# Fitting a nanobody to a Streptomyces crystallin domain

How does a binder grip a surface that offers only a little nonpolar area among many small polar groups? That is the problem at this site on a killer toxin-like beta/gamma crystallin domain-containing protein from Streptomyces sp. DSM 15324. A short helix and a neighbouring strand present leucine and proline amid serines, asparagine and aspartate, and polar groups that give up water need new partners.

The target sequence is: MNVVAAAAVGIALATATQASAINYVDPSQCLSRDDLLMITHHGGGSPSNISCLANAGSLSGITIQQVNQVRTGNNVVQIWWSDGTSQIHQRWSTYNYNNRTITGITIR

The starting nanobody (VHH) is: EVQLVESGGGLVQAGGSLRLSCAASGSVSGIYGMGWYRQAPGKQRVVVASIKSSGIIYYSNSVKGRFTISRDNAKNTVYLQMNSLKPEDTAVYYCWLLLENYELYWGQGTQVTVSS

Computed backbone of the complex, before any changes:
Amino acid sequence: MNVVAAAAVGIALATATQASAINYVDPSQCLSRDDLLMITHHGGGSPSNISCLANAGSLSGITIQQVNQVRTGNNVVQIWWSDGTSQIHQRWSTYNYNNRTITGITIR
Amino acid sequence: EVQLVESGGGLVQAGGSLRLSCAASGSVSGIYGMGWYRQAPGKQRVVVASIKSSGIIYYSNSVKGRFTISRDNAKNTVYLQMNSLKPEDTAVYYCWLLLENYELYWGQGTQVTVSS
Repeated sequence: MNVVAAAAVGIALATATQASAINYVDPSQCLSRDDLLMITHHGGGSPSNISCLANAGSLSGITIQQVNQVRTGNNVVQIWWSDGTSQIHQRWSTYNYNNRTITGITIR
Repeated sequence: EVQLVESGGGLVQAGGSLRLSCAASGSVSGIYGMGWYRQAPGKQRVVVASIKSSGIIYYSNSVKGRFTISRDNAKNTVYLQMNSLKPEDTAVYYCWLLLENYELYWGQGTQVTVSS
């Protein structure tokens, strides 16, 4: 009776179910830290808005309009655009865009 | 309709000090936080220091112990006292303002040059 082996299988399932831990965090965290995903939108200058995201996982069916910059921090980030294409964004990188619309985000 | 006015940059010898100021004017209501980023030539803009309206302060490891951020709430002004300056502190320093409605404002930047 290896109940621990069943728990180990449960542990494996629990780890698999955390694939979508991605979440929005308080925007001020992206201004105090540089290791989080920061998306600058609705004006790339002053004023603008930011969306700040942490943790691995996927968001689909979202809409972030007028995106001007993606700063990845310590994340590899795949972004899907409204035109149906996607791009991989490398760690510790900043990518500039001209008012694109995000429809999905995966932090790997 | 908020404007940020930065001042205090310039040329300074290594080991010297500078004090940056950034005043917010216009329809300023509900400040969530203010702070400073810097951008060295050929590098990305990075965090220097921040101060939340709650009083919580953050410094990047590269400036901790040498730089001090402070705020005058009555004037909606943030300051960065930079002591023991090093050539690697050479950068354009940008002030930012985050309002409680999450609108983000950036200053135009002020050049700091530290010569050896």

Numbering runs sequentially along each chain, without an antibody scheme, and every substitution is in the binder. All structures and changes in binding here are predictions, and none has been measured.

In the starting model, all three binder CDR loops meet the target helix around Ser28, Leu31 and Ser32. CDR3 also runs along target Pro47 to Asn49, and framework residues add further contacts. Each design is made from the incumbent, the best design so far, and compared with it.

## Design 1

What does S50L do to binding strength? Predicted binding falls sharply. Binder Ser50, in CDR2, hydrogen-bonds to target Ser32. Leucine removes the hydroxyl and adds bulk, probably where there is little room, and the model no longer places the binder reliably. The starting design remains the incumbent.

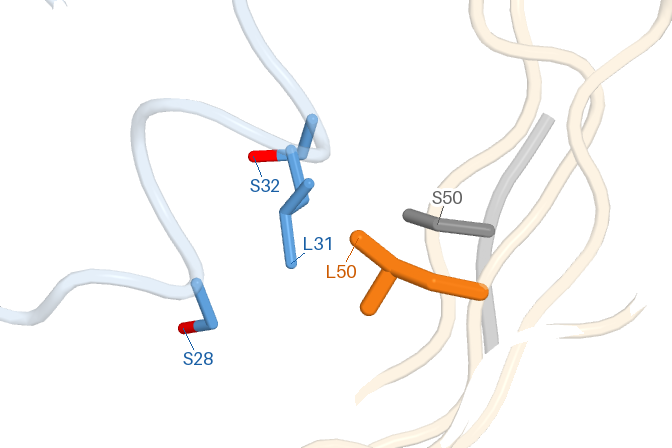
S50L, with the old side chain in gray, the new one in orange, and target Ser28, Leu31 and Ser32 in blue. In every panel, a dashed line is a polar contact in that particular model; only those that persist from model to model count as bonds in the text.

## Design 2

Do Y32T, Y58S and L104W leave affinity intact? No, predicted affinity drops steeply. In the incumbent, binder Tyr32 in CDR1 hydrogen-bonds to target Asp26, Tyr58 in CDR2 rests on target Ser32, and Leu104 in CDR3 lies against target Leu31. Removing two rings while adding a larger one elsewhere may spoil the fit, but no dependable structure shows which change matters.

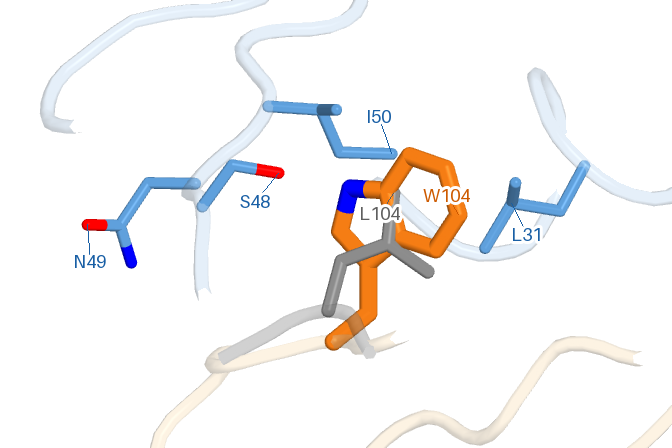
L104W, overlaid on the incumbent's pose, with target Leu31, Ser48, Asn49 and Ile50.

## Design 3

Would Y58K and E103Y be worth keeping? Not especially; predicted binding barely changes. Binder Lys58 still lies against target Ser32, and Tyr103 in CDR3 settles on target Asn49, which the glutamate only grazed. Meanwhile binder Ser50 loses its hydrogen bond and Leu98 loses contact with target Pro27. Gains and losses may cancel, and the incumbent stays.

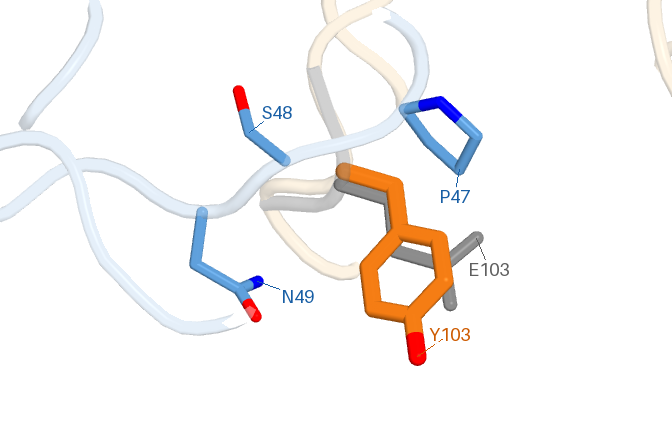
E103Y beside target Pro47, Ser48 and Asn49.

## Design 4

Would a variant with Y32F, Y102Q and L104F bind less well than the incumbent? Yes, far less well, by prediction. Phenylalanine at binder position 32 lacks the hydroxyl for bonding to target Asp26, glutamine at 102 removes the ring lying on target Pro27, and phenylalanine at 104 brings more bulk toward target Leu31. Any of these could contribute, and the new arrangement is uncertain.

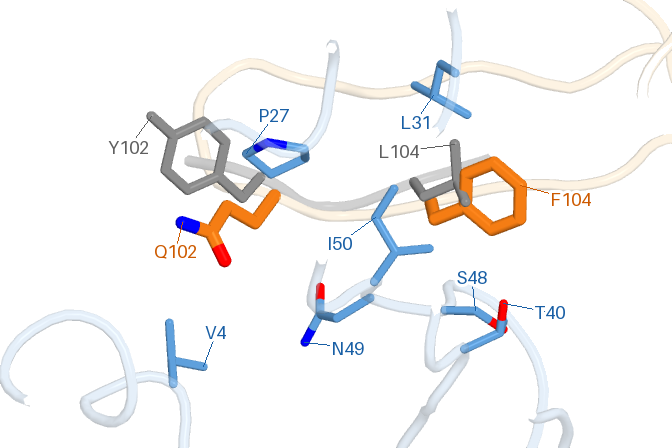
L104F and Y102Q among target residues including Pro27, Leu31, Ser48 and Asn49.

## Design 5

With Y32I, L98V and Y105I, does the binder match, exceed or fall short of the incumbent? It is predicted to fall far short. Binder Leu98 in CDR3 spans target Pro27, Ser28 and Leu31, a reach that valine may lack. The isoleucines also replace rings that meet target Asp26 and Pro47. No convincing complex emerges, and the three effects cannot be separated.

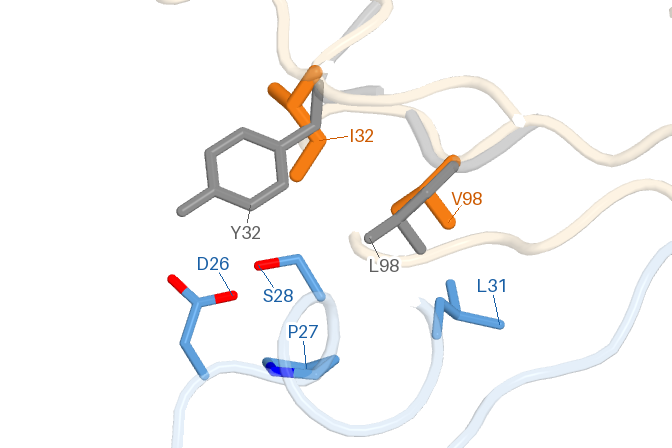
L98V and Y32I, overlaid on the incumbent's pose, with target Asp26, Pro27, Ser28 and Leu31.

## Design 6

Is binding lost with L104T and Y105S? Yes, computed binding declines greatly. Binder Leu104 covers target Leu31 while its backbone hydrogen-bonds to that of target Ser48, and binder Tyr105 lies on target Pro47. Two small polar side chains offer much less nonpolar surface, which may also leave the backbone pairing unsupported.

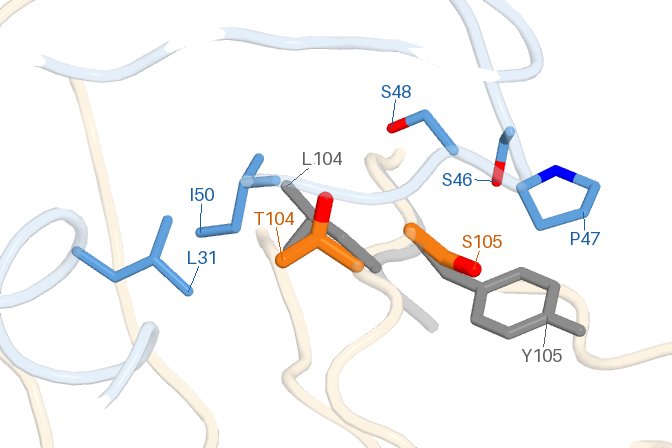
L104T and Y105S, overlaid on the incumbent's pose, near target Leu31, Pro47 and Ser48.

## Design 7

How do Y32D, L98A and Y102F affect binding strength? It decreases greatly in the prediction. Aspartate at binder position 32 would put a negative charge near target Asp26, and alanine at 98 removes most of a side chain that covers the target helix. Phenylalanine at 102 keeps a ring. Repulsion and lost packing are both plausible, though neither is isolated.

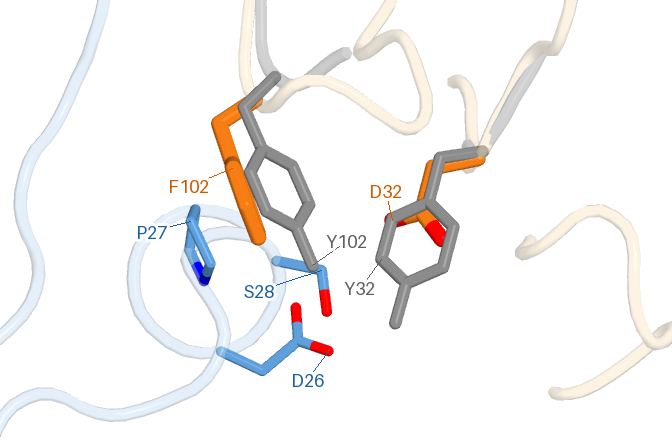
Y102F and Y32D, overlaid on the incumbent's pose, with target Asp26, Pro27 and Ser28.

## Design 8

Does affinity survive E103Q, L104Q and Y105I? No, modelled affinity drops heavily. Binder Glu103 makes little contact and has already tolerated tyrosine, so suspicion falls on its neighbours. Glutamine would set a polar amide against target Leu31, and isoleucine cannot offer target Pro47 a flat aromatic face. Without a reliable complex, this remains an inference.

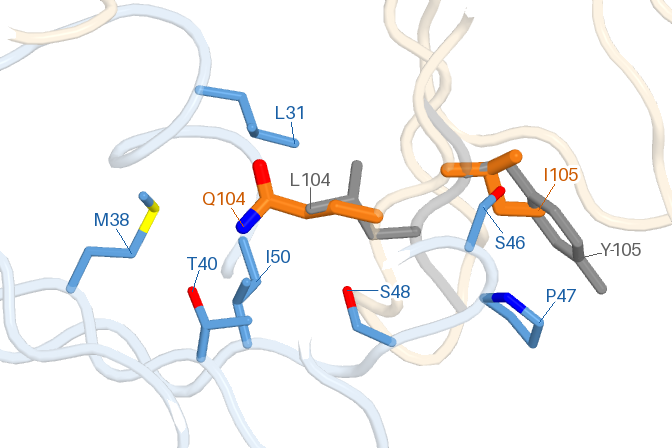
L104Q and Y105I, overlaid on the incumbent's pose, near target Leu31, Pro47, Ser48 and Ile50.

## Design 9

If Y32N were adopted, would it be worth keeping? Yes, predicted binding improves. Binder Tyr32 hydrogen-bonds to target Asp26 and leans on it and Ser28, whereas asparagine only brushes them. Binder Tyr102 now takes over both contact and hydrogen bonding with target Asp26, perhaps because the smaller residue makes room. A residue can thus make several contacts and still be replaceable. Y32N is carried forward.

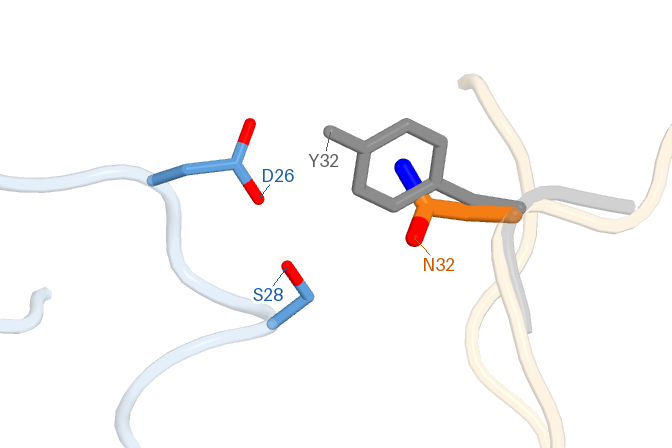
Y32N beside target Asp26 and Ser28.

## Design 10

Would adding K52Q and Y102D make the nanobody bind less well? No, it is expected to bind better. Binder Lys52 in CDR2 has a salt bridge to target Asp26 and a hydrogen bond to target Ser28, and glutamine keeps neither. Binder Asp102 retains the backbone hydrogen bond to target Asn49, but gives up the tyrosine's contacts and sits near the like charge of target Asp26.

In return, binder Asn32 now hydrogen-bonds to that aspartate. In the framework, Gln44 gains contact with target Thr94 while Val47 leaves target Arg33. These contacts do not readily explain the improvement. Both substitutions join the incumbent.

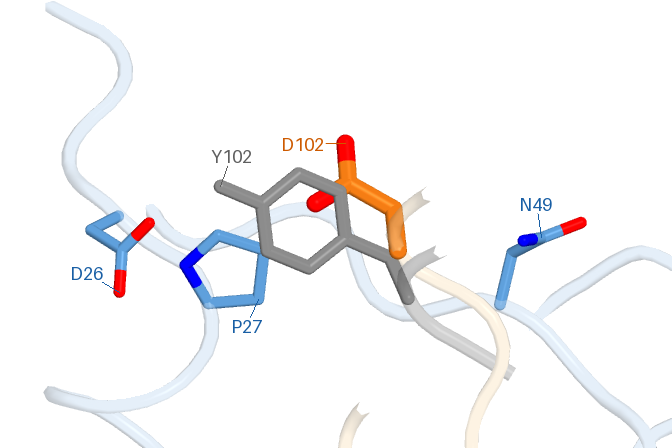
Y102D with target Asp26, Pro27 and Asn49.

## Design 11

On this new background, does S50L retain, exceed or fall short of the incumbent's binding? It falls far short in the prediction. Binder Ser50 here both nestles against target Ser32 and hydrogen-bonds to it. The same result on two backgrounds suggests that this close polar fit cannot accommodate leucine.

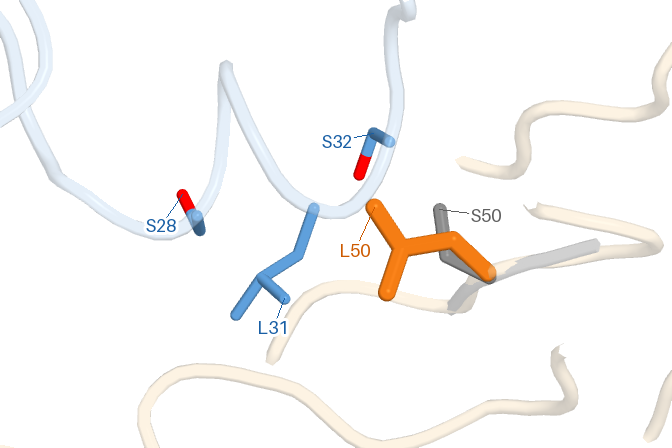
S50L, overlaid on the incumbent's pose, with target Ser28, Leu31 and Ser32.

## Design 12

Is binding lost with V28I and S54G? No, it is predicted to be preserved. Binder positions 28 in CDR1 and 54 in CDR2 make no lasting contact with the target before or after, which fits the lack of effect. The incumbent is unchanged.

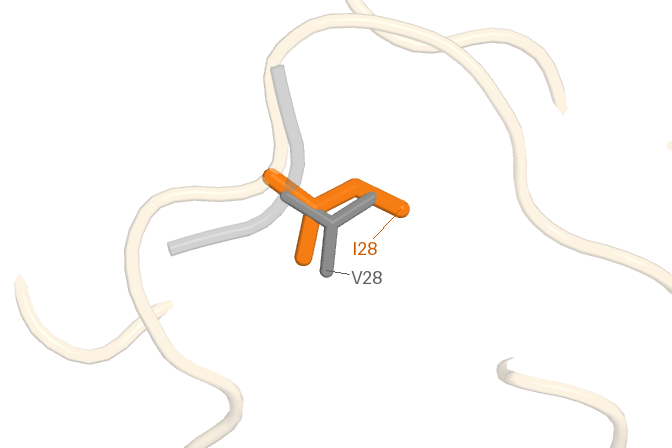
V28I, with no target residue near enough to be drawn.

## Design 13

What is the impact of E103M? Computed binding is essentially unaffected. Binder Glu103 skims target Ser48 and Asn49, while the flexible, nonpolar methionine reaches target Pro47. Binder Gln52 gains a hydrogen bond to target Ser28, but Gln44 loses its packing against target Thr94. An added contact need not bring a net gain, and the substitution is left behind.

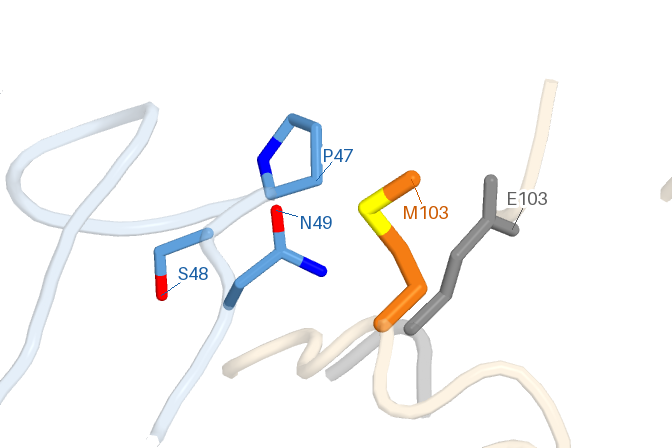
E103M beside target Pro47, Ser48 and Asn49.

## Design 14

Does Y105E leave affinity intact? No, predicted affinity drops sharply, and the binder finds no dependable position. Binder Tyr105 lies on target Pro47, and aromatic faces pair well with proline rings. Glutamate offers a charged group that prefers water. Because this substitution comes alone, it is direct evidence that the side chain here matters.

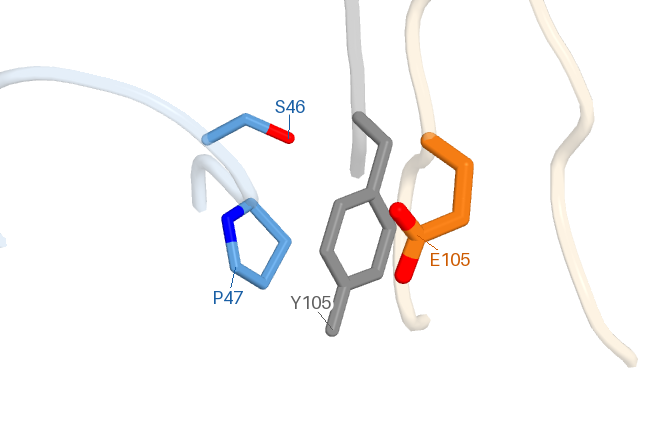
Y105E beside target Ser46 and Pro47.

## Design 15

Would S50R and Y58A be worth adopting? No, modelled binding declines severely. Binder Ser50 and Tyr58 both touch target Ser32. Arginine probably crowds that spot, as leucine seems to, while alanine removes the ring next to it. Their separate shares are unknown.

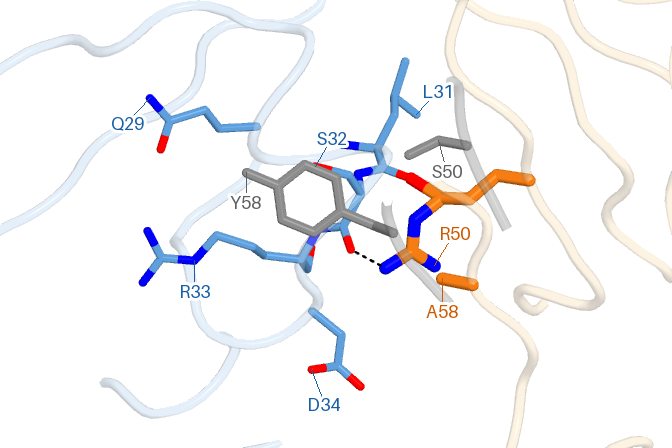
S50R and Y58A with target Gln29, Leu31, Ser32, Arg33 and Asp34.

## Design 16

Would a design with W96G, L98Y and L104Q bind less well than the incumbent? Yes, the prediction is far weaker binding. Binder Trp96, Leu98 and Leu104, all in CDR3, gather around target Leu31, and Leu104 now reaches target Ile50 too. Deleting one side chain, enlarging another and making the third polar probably dismantles this hydrophobic cluster.

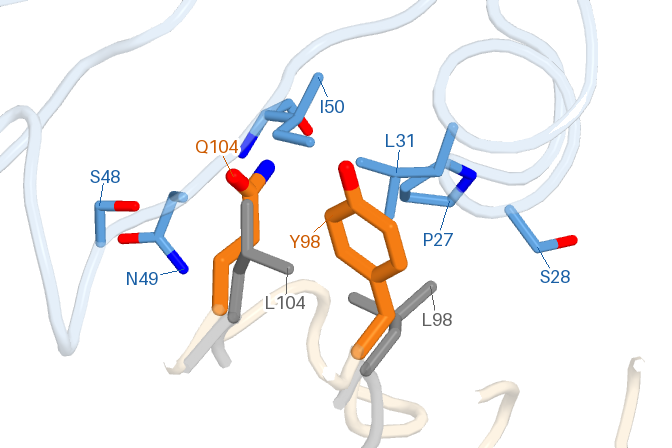
L98Y and L104Q, overlaid on the incumbent's pose, near target Pro27, Ser28, Leu31 and Ile50.

## Design 17

With V28I, G33A and M34T, does binding match, exceed or fall short of the incumbent's? It is predicted to exceed it. Of these CDR1 residues, only the new Ala33 reaches the target, lightly touching its Ser28, to which binder Gln52 gains a hydrogen bond.

Alanine restricts the backbone more than glycine, so the loop may be better shaped, but Thr34 could matter as well. V28I brought no gain in design 12, nor did the same hydrogen bond in design 13, so the cause stays open. All three substitutions are carried forward.

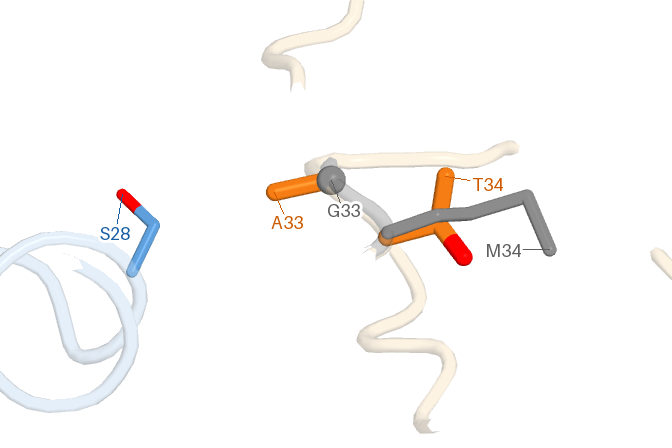
G33A and M34T with target Ser28.

## Design 18

Is binding lost with N32P, Y58K and D102N? Yes, predicted binding declines steeply. Binder Pro32 cannot donate the asparagine's hydrogen bond to target Asp26, and Lys58 only grazes target Gln29 and Ser32. Binder Asn102 removes the like charge and keeps its backbone bond to target Asn49, without rescuing the design.

Binder Ser50 also loses its hydrogen bond, and Leu104 leaves target Ile50. These losses appear to outweigh shifts in the framework, where Gln44 trades packing for a hydrogen bond with target Thr94 and Val47 regains target Arg33. The incumbent stays.

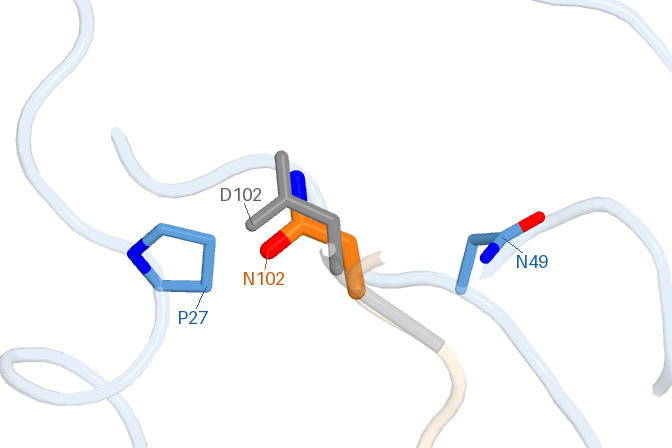
D102N with target Pro27 and Asn49.

## Design 19

What do S50M and Y105F do to binding strength? Computed binding decreases greatly, with no reliable complex. Phenylalanine keeps the ring that meets target Pro47, whereas methionine brings bulk and no hydroxyl toward target Ser32. The S50L results make binder position 50 the likelier cause, though Y105F is not tested alone. Neither is kept.

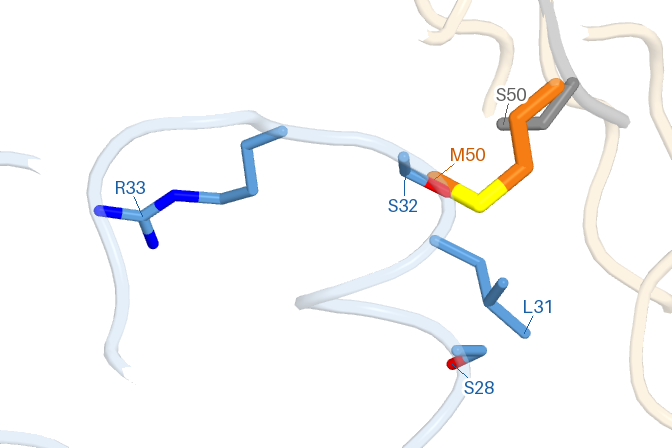
S50M, overlaid on the incumbent's pose, with target Ser28, Leu31, Ser32 and Arg33.

## What does this target want?

The best overall is design 17, which carries V28I, Y32N, G33A, M34T, K52Q and Y102D. It is predicted to bind far better than the start, with a confidently modelled interface.

Its sequence is: EVQLVESGGGLVQAGGSLRLSCAASGSISGINATGWYRQAPGKQRVVVASIQSSGIIYYSNSVKGRFTISRDNAKNTVYLQMNSLKPEDTAVYYCWLLLENDELYWGQGTQVTVSS

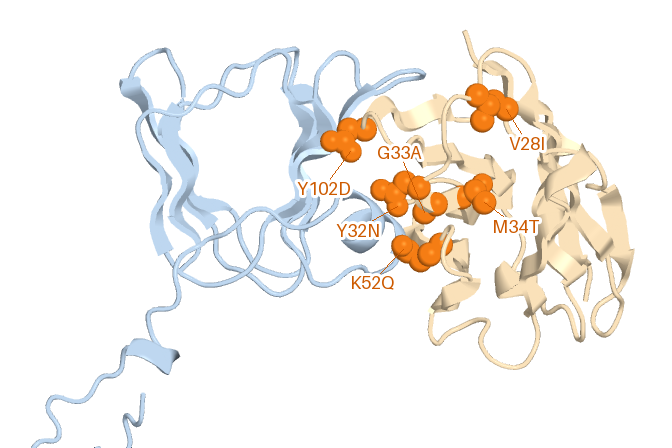
The final complex, with the target in pale blue, the binder in pale orange and side chains that differ from the start as orange spheres.

The predictions favor a hydrophobic collar around target Leu31, built from binder Tyr37, Trp96, Leu98, Leu104 and Trp106, and an aromatic residue at binder position 105 against target Pro47. The backbones of binder residues 102, 104 and 106 hydrogen-bond to target Asn49, Ser48 and Ser46. Binder Tyr37, never varied, also bonds to target Arg71 and the helix backbone.

Around this core, they favor modest polar side chains: binder Ser50 for target Ser32, Asn32 for target Asp26, and Gln52 for target Ser28. Binder Tyr58 and Val47 flank target Ser32, and binder position 103 tolerates quite different residues.

They argue most clearly against bulk at binder position 50 and glutamate in place of Tyr105. Replacing binder Leu98 or Leu104 also looks unwise, although those substitutions always come with others. The modelled gains come from adjusting the polar rim and CDR1 while the hydrophobic core stays in place.